Reading a Nanobody Interface, One Replacement at a Time

Target, the FeoA domain-containing protein from Desulfovibrionales: MGAYPLNHFPSGSKVTISSLNAGNGARSKLYAMGLTPGTSIEITSCGGGPCRMKVRNSELVLGQGLASKILAFSSE

Starting nanobody, the first parent: QVQLVETGGGLVQAGGSLRLSCAASGSTISDYDMGWFRQAPGKEREFVATIASDDGSTYYADSVKGRFTISRDNGKNMVYLQMHSLKPEDTAIYYCAAIPPLYTVSSNDYVYWGQGTQVTVSS

The predicted pose of the binder on its target:
Amino acid sequence: MGAYPLNHFPSGSKVTISSLNAGNGARSKLYAMGLTPGTSIEITSCGGGPCRMKVRNSELVLGQGLASKILAFSSE
Amino acid sequence: QVQLVETGGGLVQAGGSLRLSCAASGSTISDYDMGWFRQAPGKEREFVATIASDDGSTYYADSVKGRFTISRDNGKNMVYLQMHSLKPEDTAIYYCAAIPPLYTVSSNDYVYWGQGTQVTVSS
């Protein structure tokens, strides 16, 4: 099972971040929000423009461009 | 603070074309994902298109794919929506939005919206 961009998973998917394919600036912002390799995410939706997701007890909104640079695999 | 002003709306016959423009002021748009959303009477606002701040990648609602094209010119602080093959179902107020590429939901005041421009497609 390979890792796929975050925005390729259907709504309701539970995934684990594998790697970040992003430049240093974007990586730092993602890390500051807790989006690091090994982190579990529940994807709420990506079909309404930006992707909405739950990470720990927070809900984040992530643009399609950044979502496409986060590689994840299904946790379930 | 970002101010957004949409122009280019109007009345057009089905099958026609329009180009919407969004002029931004107050801040450069280069750090924002830019998007177009629309709202028809009695319906919730829906996503139309977005263009990413980092690499310029574009994403479209299924209902407009192949017919609409979003673009941006960071140097002019402008965003555009080129609309072709318009249908009566495309009739709506179209809003430009400046969206941070990453934010928490509790920070909704970071999304900036224009006042909208009316597009009416007659059959």

Every structure and every effect below comes from a structural model and none has been measured, so take them as likely but unverified. Residues are numbered sequentially along each chain.

1. Q: The first candidate carries three replacements in the binder: A52→L in CDR2, and Y103→F and S107→D in CDR3. In the parent, A52 lightly meets the target's G65, S107 has no steady contact, and Y103 packs against the target's V61 while its backbone hydrogen-bonds to V61. Choose one label for the set: beneficial, detrimental, or neutral.
A: Detrimental, and by a wide margin, the model predicts. It no longer finds a pose it trusts, so there are no new contacts to read. L52 is bulkier and D107 adds a charge, but the three changes can't be separated. The parent stays.

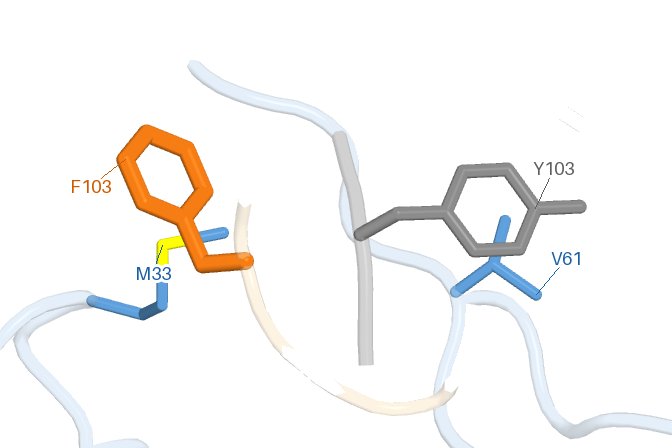
Close-up of Y103→F on the parent's pose, with the old side chain gray, the new one orange, and the target's M33 and V61 blue. These views use one predicted model apiece and draw its polar contacts as dashes; some don't hold up in repeat predictions, and the text doesn't count them.

2. Q: Now a single replacement, Y59→I in CDR2. The binder's Y59 packs on the target's Q64 and G65, and its side chain hydrogen-bonds to the backbone of Q64. Should we prioritize Y59→I when choosing which binders to make?
A: No, deprioritize it; predicted binding falls sharply, and the pose is lost. Isoleucine is greasy but has neither a ring nor a hydroxyl, so it probably can't replace the tyrosine's hydrogen bond. Here the replacement stands alone, so the loss belongs to it.

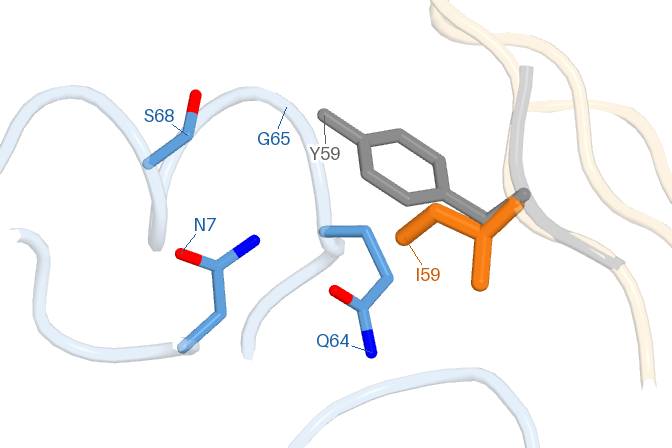
Close-up of Y59→I on the parent's pose, with the target's N7, Q64, G65 and S68.

3. Q: Two replacements on the same parent: D33→E in CDR1 and L102→V in CDR3. D33 only grazes the target's G63 and Q64, while L102 packs on K29, L30, M33 and L62. Estimate whether the pair improves, impairs, or maintains binding.
A: Likely improves, in the model's estimate. E33 now packs on G63, and its side chain hydrogen-bonds to the backbone of Q64, G65 and L66. V102 packs on M33, L62 and L66. There is a cost: D54 loses its salt bridge with K69. Glutamate keeps aspartate's charge on a longer side chain, which may explain its new reach, though the two replacements share the credit. Both carry forward in the new parent.

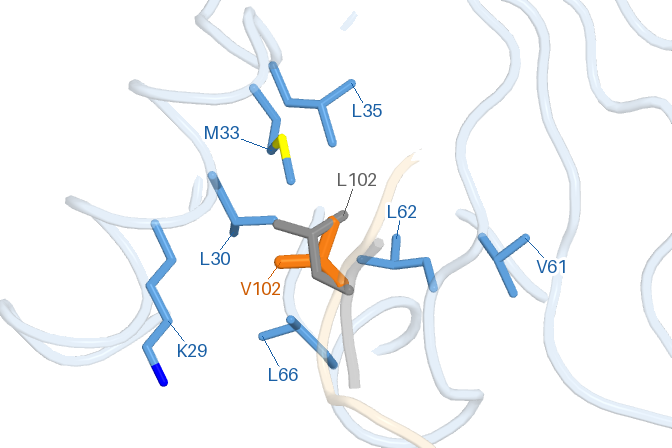
Close-up of L102→V, with the target's K29, L30, M33, L35, V61, L62 and L66.

4. Q: On this parent, try E33→P with Y59→W. E33 has the contacts just described; Y59 now hydrogen-bonds to the target's N7 and H8 and packs on N7 and S68. Choose one label: beneficial, detrimental, or neutral.
A: Detrimental, with a large predicted drop and no trustworthy pose. Proline has no polar side chain to replace glutamate's hydrogen bonds, and tryptophan keeps an aromatic ring but not the hydroxyl. Either loss could matter; the pair doesn't tell us which.

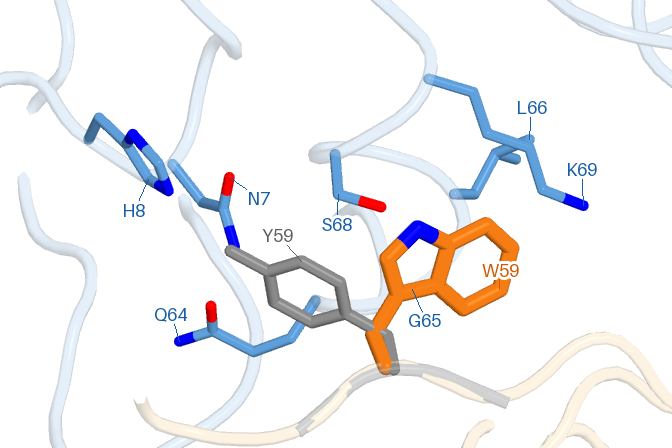
Close-up of Y59→W on the parent's pose, with the target's N7, H8, Q64, G65, L66, S68 and K69.

5. Q: Keep Y59 and test E33→S with V102→M. The parent's E33 holds the backbone of Q64, G65 and L66, and V102 packs on M33, L62 and L66. Should this pair be prioritized for making?
A: No, leave it aside; binding is predicted to fall steeply, again without a settled pose. Serine is shorter and uncharged, so it probably can't reach as glutamate does. Methionine is longer than valine, and its share of the damage is unknown.

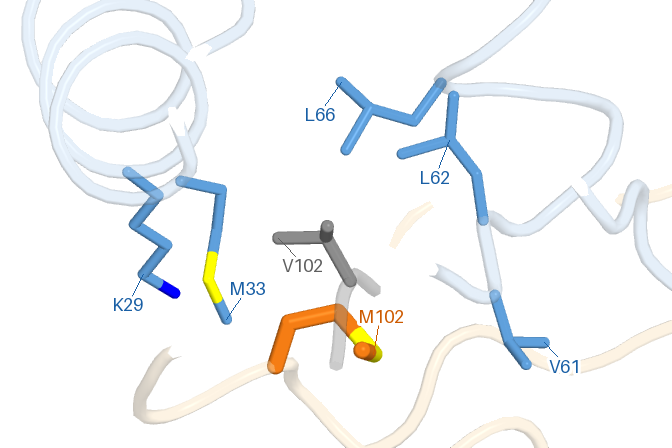
Close-up of V102→M on the parent's pose, with the target's K29, M33, V61, L62 and L66.

6. Q: Three replacements: E33→N, D54→W in CDR2, and Y103→M. E33 makes its hydrogen bonds to the target's backbone, D54 barely meets A26, and Y103 packs on V61 and bonds to it through the backbone. Do they improve, impair, or maintain binding?
A: They likely impair it, and severely, by the model's reckoning; the pose dissolves. Asparagine is polar but shorter than glutamate and uncharged, a plausible weakness. The other two replacements may contribute just as much.

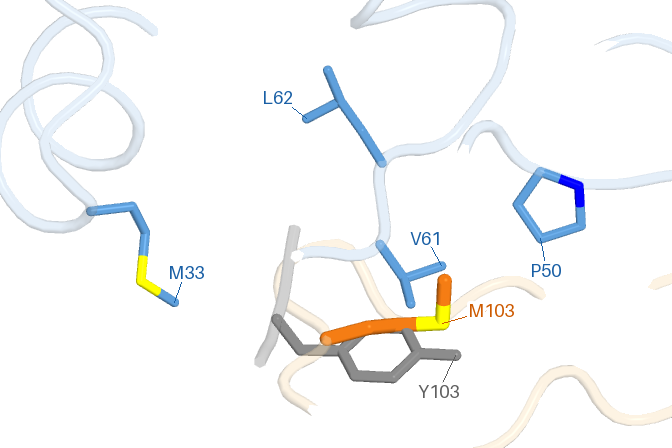
Close-up of Y103→M on the parent's pose, with the target's M33, P50, V61 and L62.

7. Q: Next, E33→H with D55→Y in CDR2. E33 packs on the target's G63 and hydrogen-bonds to the backbone beside it, while D55 comes only loosely near K69. Which label fits: beneficial, detrimental, or neutral?
A: Detrimental, and heavily so in the prediction, with no reliable pose. Histidine gives up glutamate's negative charge, and tyrosine gives up aspartate's beside a positive lysine. Either may hurt, and the candidate can't divide the blame.

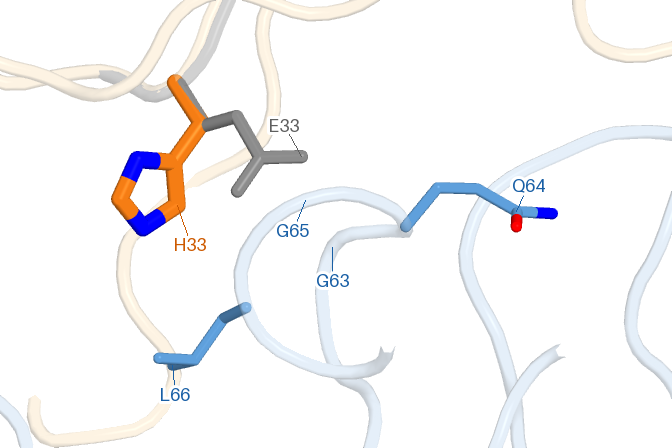
Close-up of E33→H on the parent's pose, with the target's G63, Q64, G65 and L66.

8. Q: Consider E33→K, I99→A and T104→F together. Besides E33's contacts, the parent has I99 packing on the target's P50 and T104 packing on L60. Should this candidate be put forward?
A: No, deprioritize it; predicted binding drops a long way and the pose goes with it. Lysine reverses the charge at 33, and alanine offers P50 less greasy surface. Both are reasonable suspects, neither proven.

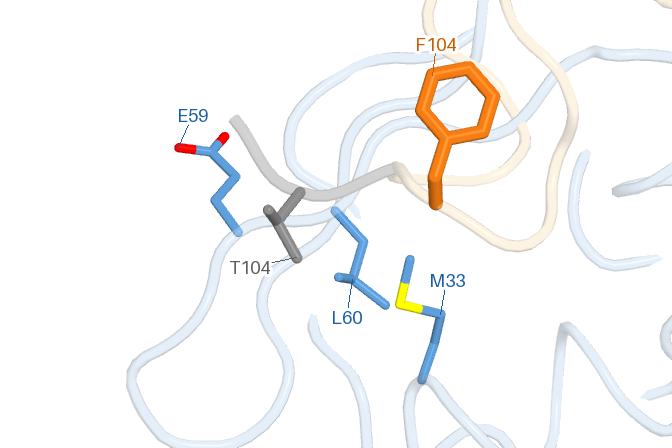
Close-up of T104→F on the parent's pose, with the target's M33, E59 and L60.

9. Q: T50→Y in CDR2 joins Y103→F. The side chain of T50 hydrogen-bonds to the backbone of the target's G65, and Y103 keeps its packing and backbone bond at V61. Estimate the effect: improved, impaired, or maintained?
A: Likely impaired, with a large predicted loss and no dependable pose. Tyrosine is much larger than threonine and may not fit beside G65. Y103→F has now appeared in two failing sets, but never alone.

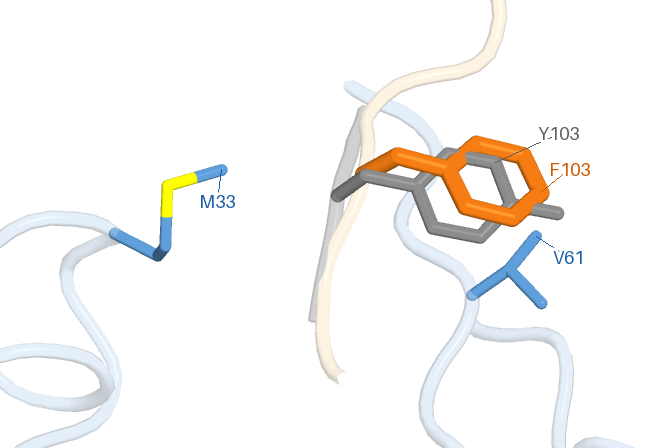
Close-up of Y103→F, with the target's M33 and V61.

10. Q: Two neighbors in CDR3 change to the same residue: P101→I and V102→I. P101 makes a backbone-to-backbone hydrogen bond with the target's G63, and V102 packs on M33, L62 and L66. Beneficial, detrimental, or neutral?
A: Detrimental, by prediction, though the pose survives. I101 only skims K29, V61, L62, G63 and L66, and the bond to G63 is gone. I102 keeps M33 and L62 but loses L66. Added greasy bulk apparently doesn't repay the lost contacts.

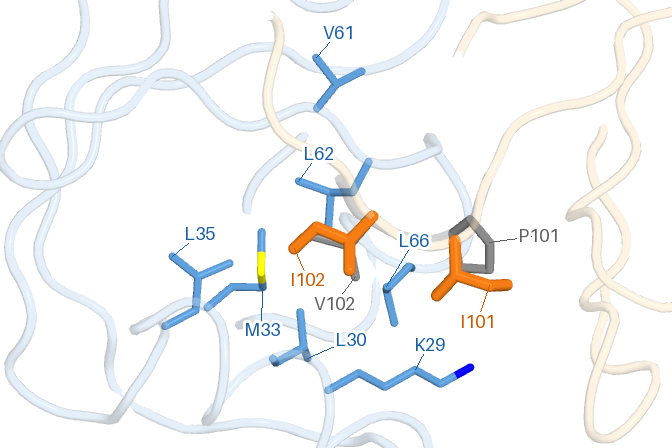
Close-up of P101→I and V102→I, with the target's K29, L30, M33, L35, V61, L62 and L66.

11. Q: The parent still has P101 and V102. Replace D55→S, S57→D and Y103→I. D55 sits loosely near the target's K69, S57 hydrogen-bonds to K69, and Y103 packs on V61. Is this a set to prioritize?
A: No; the model expects binding to fall. D57 does form a salt bridge with K69, D54 gains one with K29, and I103 keeps both contacts with V61. But T50 loses its bond to G65, P101 its bond to G63, and V102 its packing on L62. The new charge pairs seem not to cover those losses.

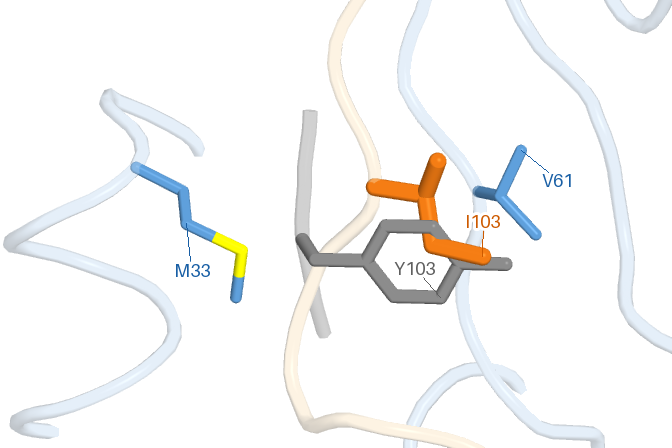
Close-up of Y103→I, with the target's M33 and V61.

12. Q: A single replacement far along CDR3: Y110→T. Y110 has no steady contact with the target. Does the change improve, impair, or maintain binding?
A: It likely improves it, the model predicts. T110 makes no steady contact either. Elsewhere V102 gains K29 and L30 but loses L66, and P101 loses its backbone bond to G63. These mixed shifts don't clearly explain the gain, though it belongs to this replacement alone. T110 joins E33 and V102 in the new parent.

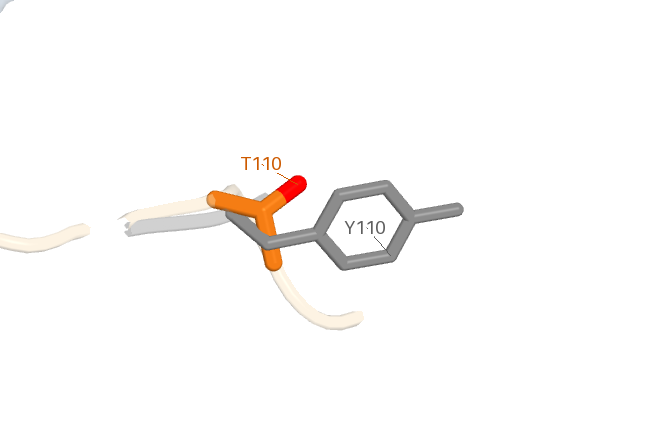
Close-up of Y110→T, where no target residue is near enough to be drawn.

13. Q: What if E33→D returns aspartate to CDR1, alongside Y103→F? E33 now packs on the target's G63 and G65 and still hydrogen-bonds to the backbone of Q64, G65 and L66. Pick a label: beneficial, detrimental, or neutral.
A: Detrimental, with a large predicted fall and no firm pose. Aspartate is shorter, so it may lose glutamate's reach. Yet the starting design held a pose with D33, so that replacement alone may not account for the collapse.

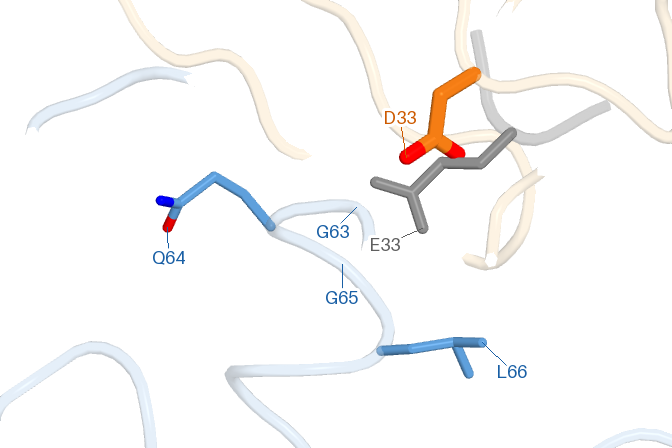
Close-up of E33→D, with the target's G63, Q64, G65 and L66.

14. Q: E33→H comes back, this time with I99→F. In this parent, I99 packs on the target's G63. Should we choose this candidate for making?
A: No, pass it over; binding is predicted to fall far, and the pose is lost. Histidine again lacks glutamate's negative charge, while phenylalanine brings a larger, flat ring to 99. The two effects remain tangled.

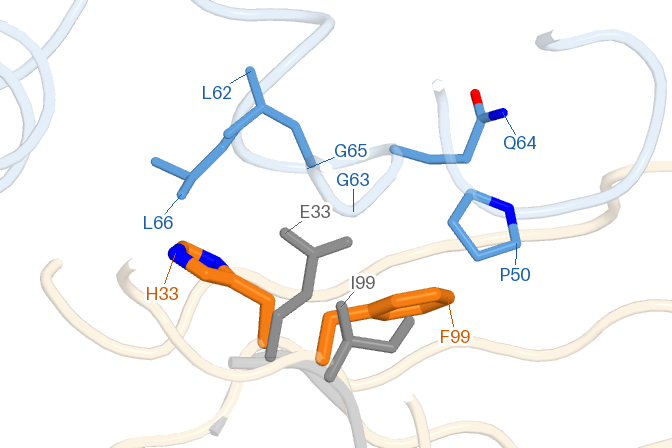
Close-up of E33→H and I99→F, with the target's P50, L62, G63, Q64, G65 and L66.

15. Q: Y59→A, alone. Y59 packs on the target's N7 and S68 and hydrogen-bonds to H8. Would binding be improved, impaired, or maintained?
A: Likely impaired, in the model's view. A59 merely brushes G65 and S68. P101 regains its backbone bond to G63 and V102 regains L66, yet the total still falls. Alanine has neither ring nor hydroxyl, which fits the earlier loss with isoleucine.

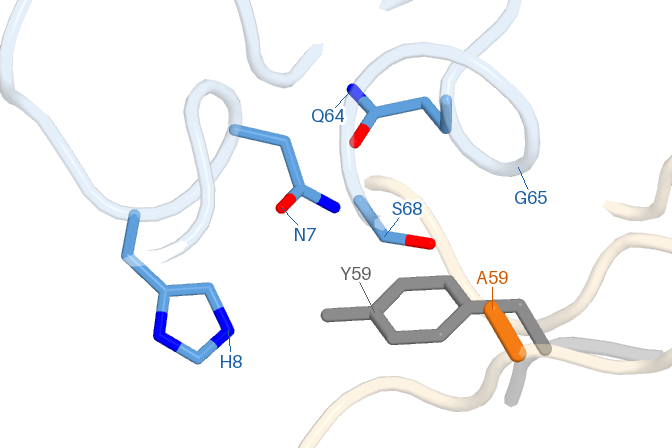
Close-up of Y59→A, with the target's N7, H8, Q64, G65 and S68.

16. Q: With Y59 kept, test A52→P, Y103→N and T104→F. A52 lightly meets the target's K69, Y103 packs on and backbone-bonds to V61, and T104 packs on L60. Beneficial, detrimental, or neutral?
A: Detrimental, by a large predicted margin. P52 touches nothing steadily, N103 loses both V61 contacts and only grazes M33 and L60, and F104 packs on M33 instead of L60. V102 also loses K29 and L30. Small, polar asparagine probably suits greasy V61 poorly, but the blame is shared.

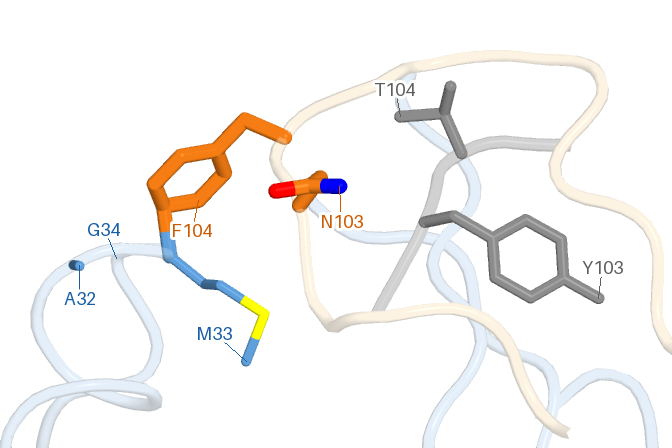
Close-up of Y103→N and T104→F, with the old binder laid onto the new pose and the target's A32, M33 and G34.

17. Q: P101→I, T104→K and S106→D, all in CDR3. P101 lightly meets the target's V61, L62, G63 and L66, T104 packs on L60, and S106 has no steady contact. Is this a candidate to prioritize?
A: Yes, prioritize it; predicted binding rises. I101 packs on A26 and K29, K104 packs on M33 as well as L60, and V102 adds L60. D106 still touches nothing steadily. The longer side chains at 101 and 104 may offer more surface, but the gain belongs to the set. All three replacements carry forward.

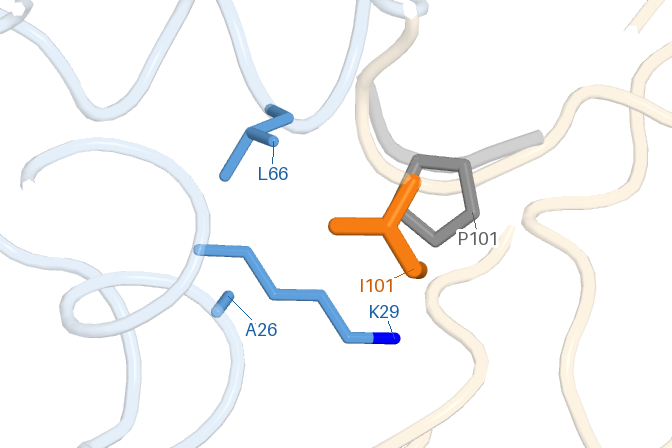
Close-up of P101→I, with the target's A26, K29 and L66.

The best design of the run is this last candidate, carrying D33→E, L102→V, Y110→T, P101→I, T104→K and S106→D, and its predicted binding is far stronger than the starting design's: QVQLVETGGGLVQAGGSLRLSCAASGSTISDYEMGWFRQAPGKEREFVATIASDDGSTYYADSVKGRFTISRDNGKNMVYLQMHSLKPEDTAIYYCAAIPIVYKVDSNDTVYWGQGTQVTVSS

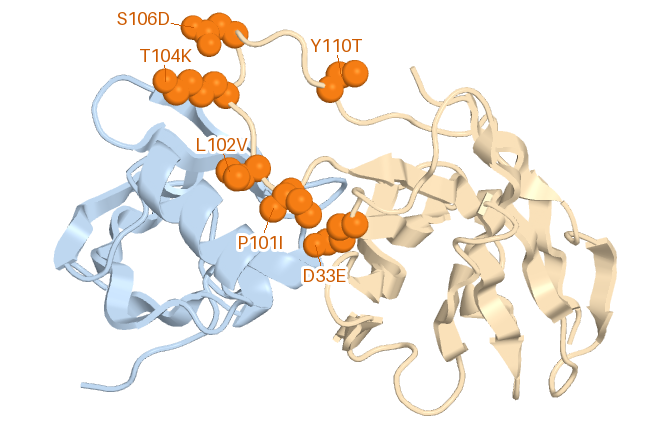
The whole final complex, with the target pale blue, the binder pale orange, and the side chains that differ from the start as orange spheres.

So what does this target want from a binder? The predictions favor a polar grip on the exposed backbone at Q64, G65 and L66, beside a greasy CDR3 surface against K29, L30, M33, L60 and L62.

At 33, they favor a long, negatively charged side chain. Glutamate arrived with a gain, and every candidate that replaced it fell far, though always with other changes aboard. At 59, the evidence is cleaner: tyrosine offers both a ring and a hydroxyl near N7, H8 and S68, and isoleucine and alanine each fail alone.

At 102, valine is the favored greasy residue; methionine and isoleucine appeared only in losing sets. At 103, keep tyrosine against V61: phenylalanine, methionine, isoleucine and asparagine all came with losses, never alone. Isoleucine at 99 meets P50 and G63, and neither alanine nor phenylalanine was in a winning set.

I101, K104 and D106 are best kept together, since isoleucine at 101 also appeared in a losing pair. Avoid phenylalanine at 104, with the same caution about shared blame. Threonine at 50 holds G65's backbone, while D55 and S57 face the positive K69; the sets that changed them lost. Finally, T110 is predicted to help without touching the target, a reminder that contacts don't explain everything.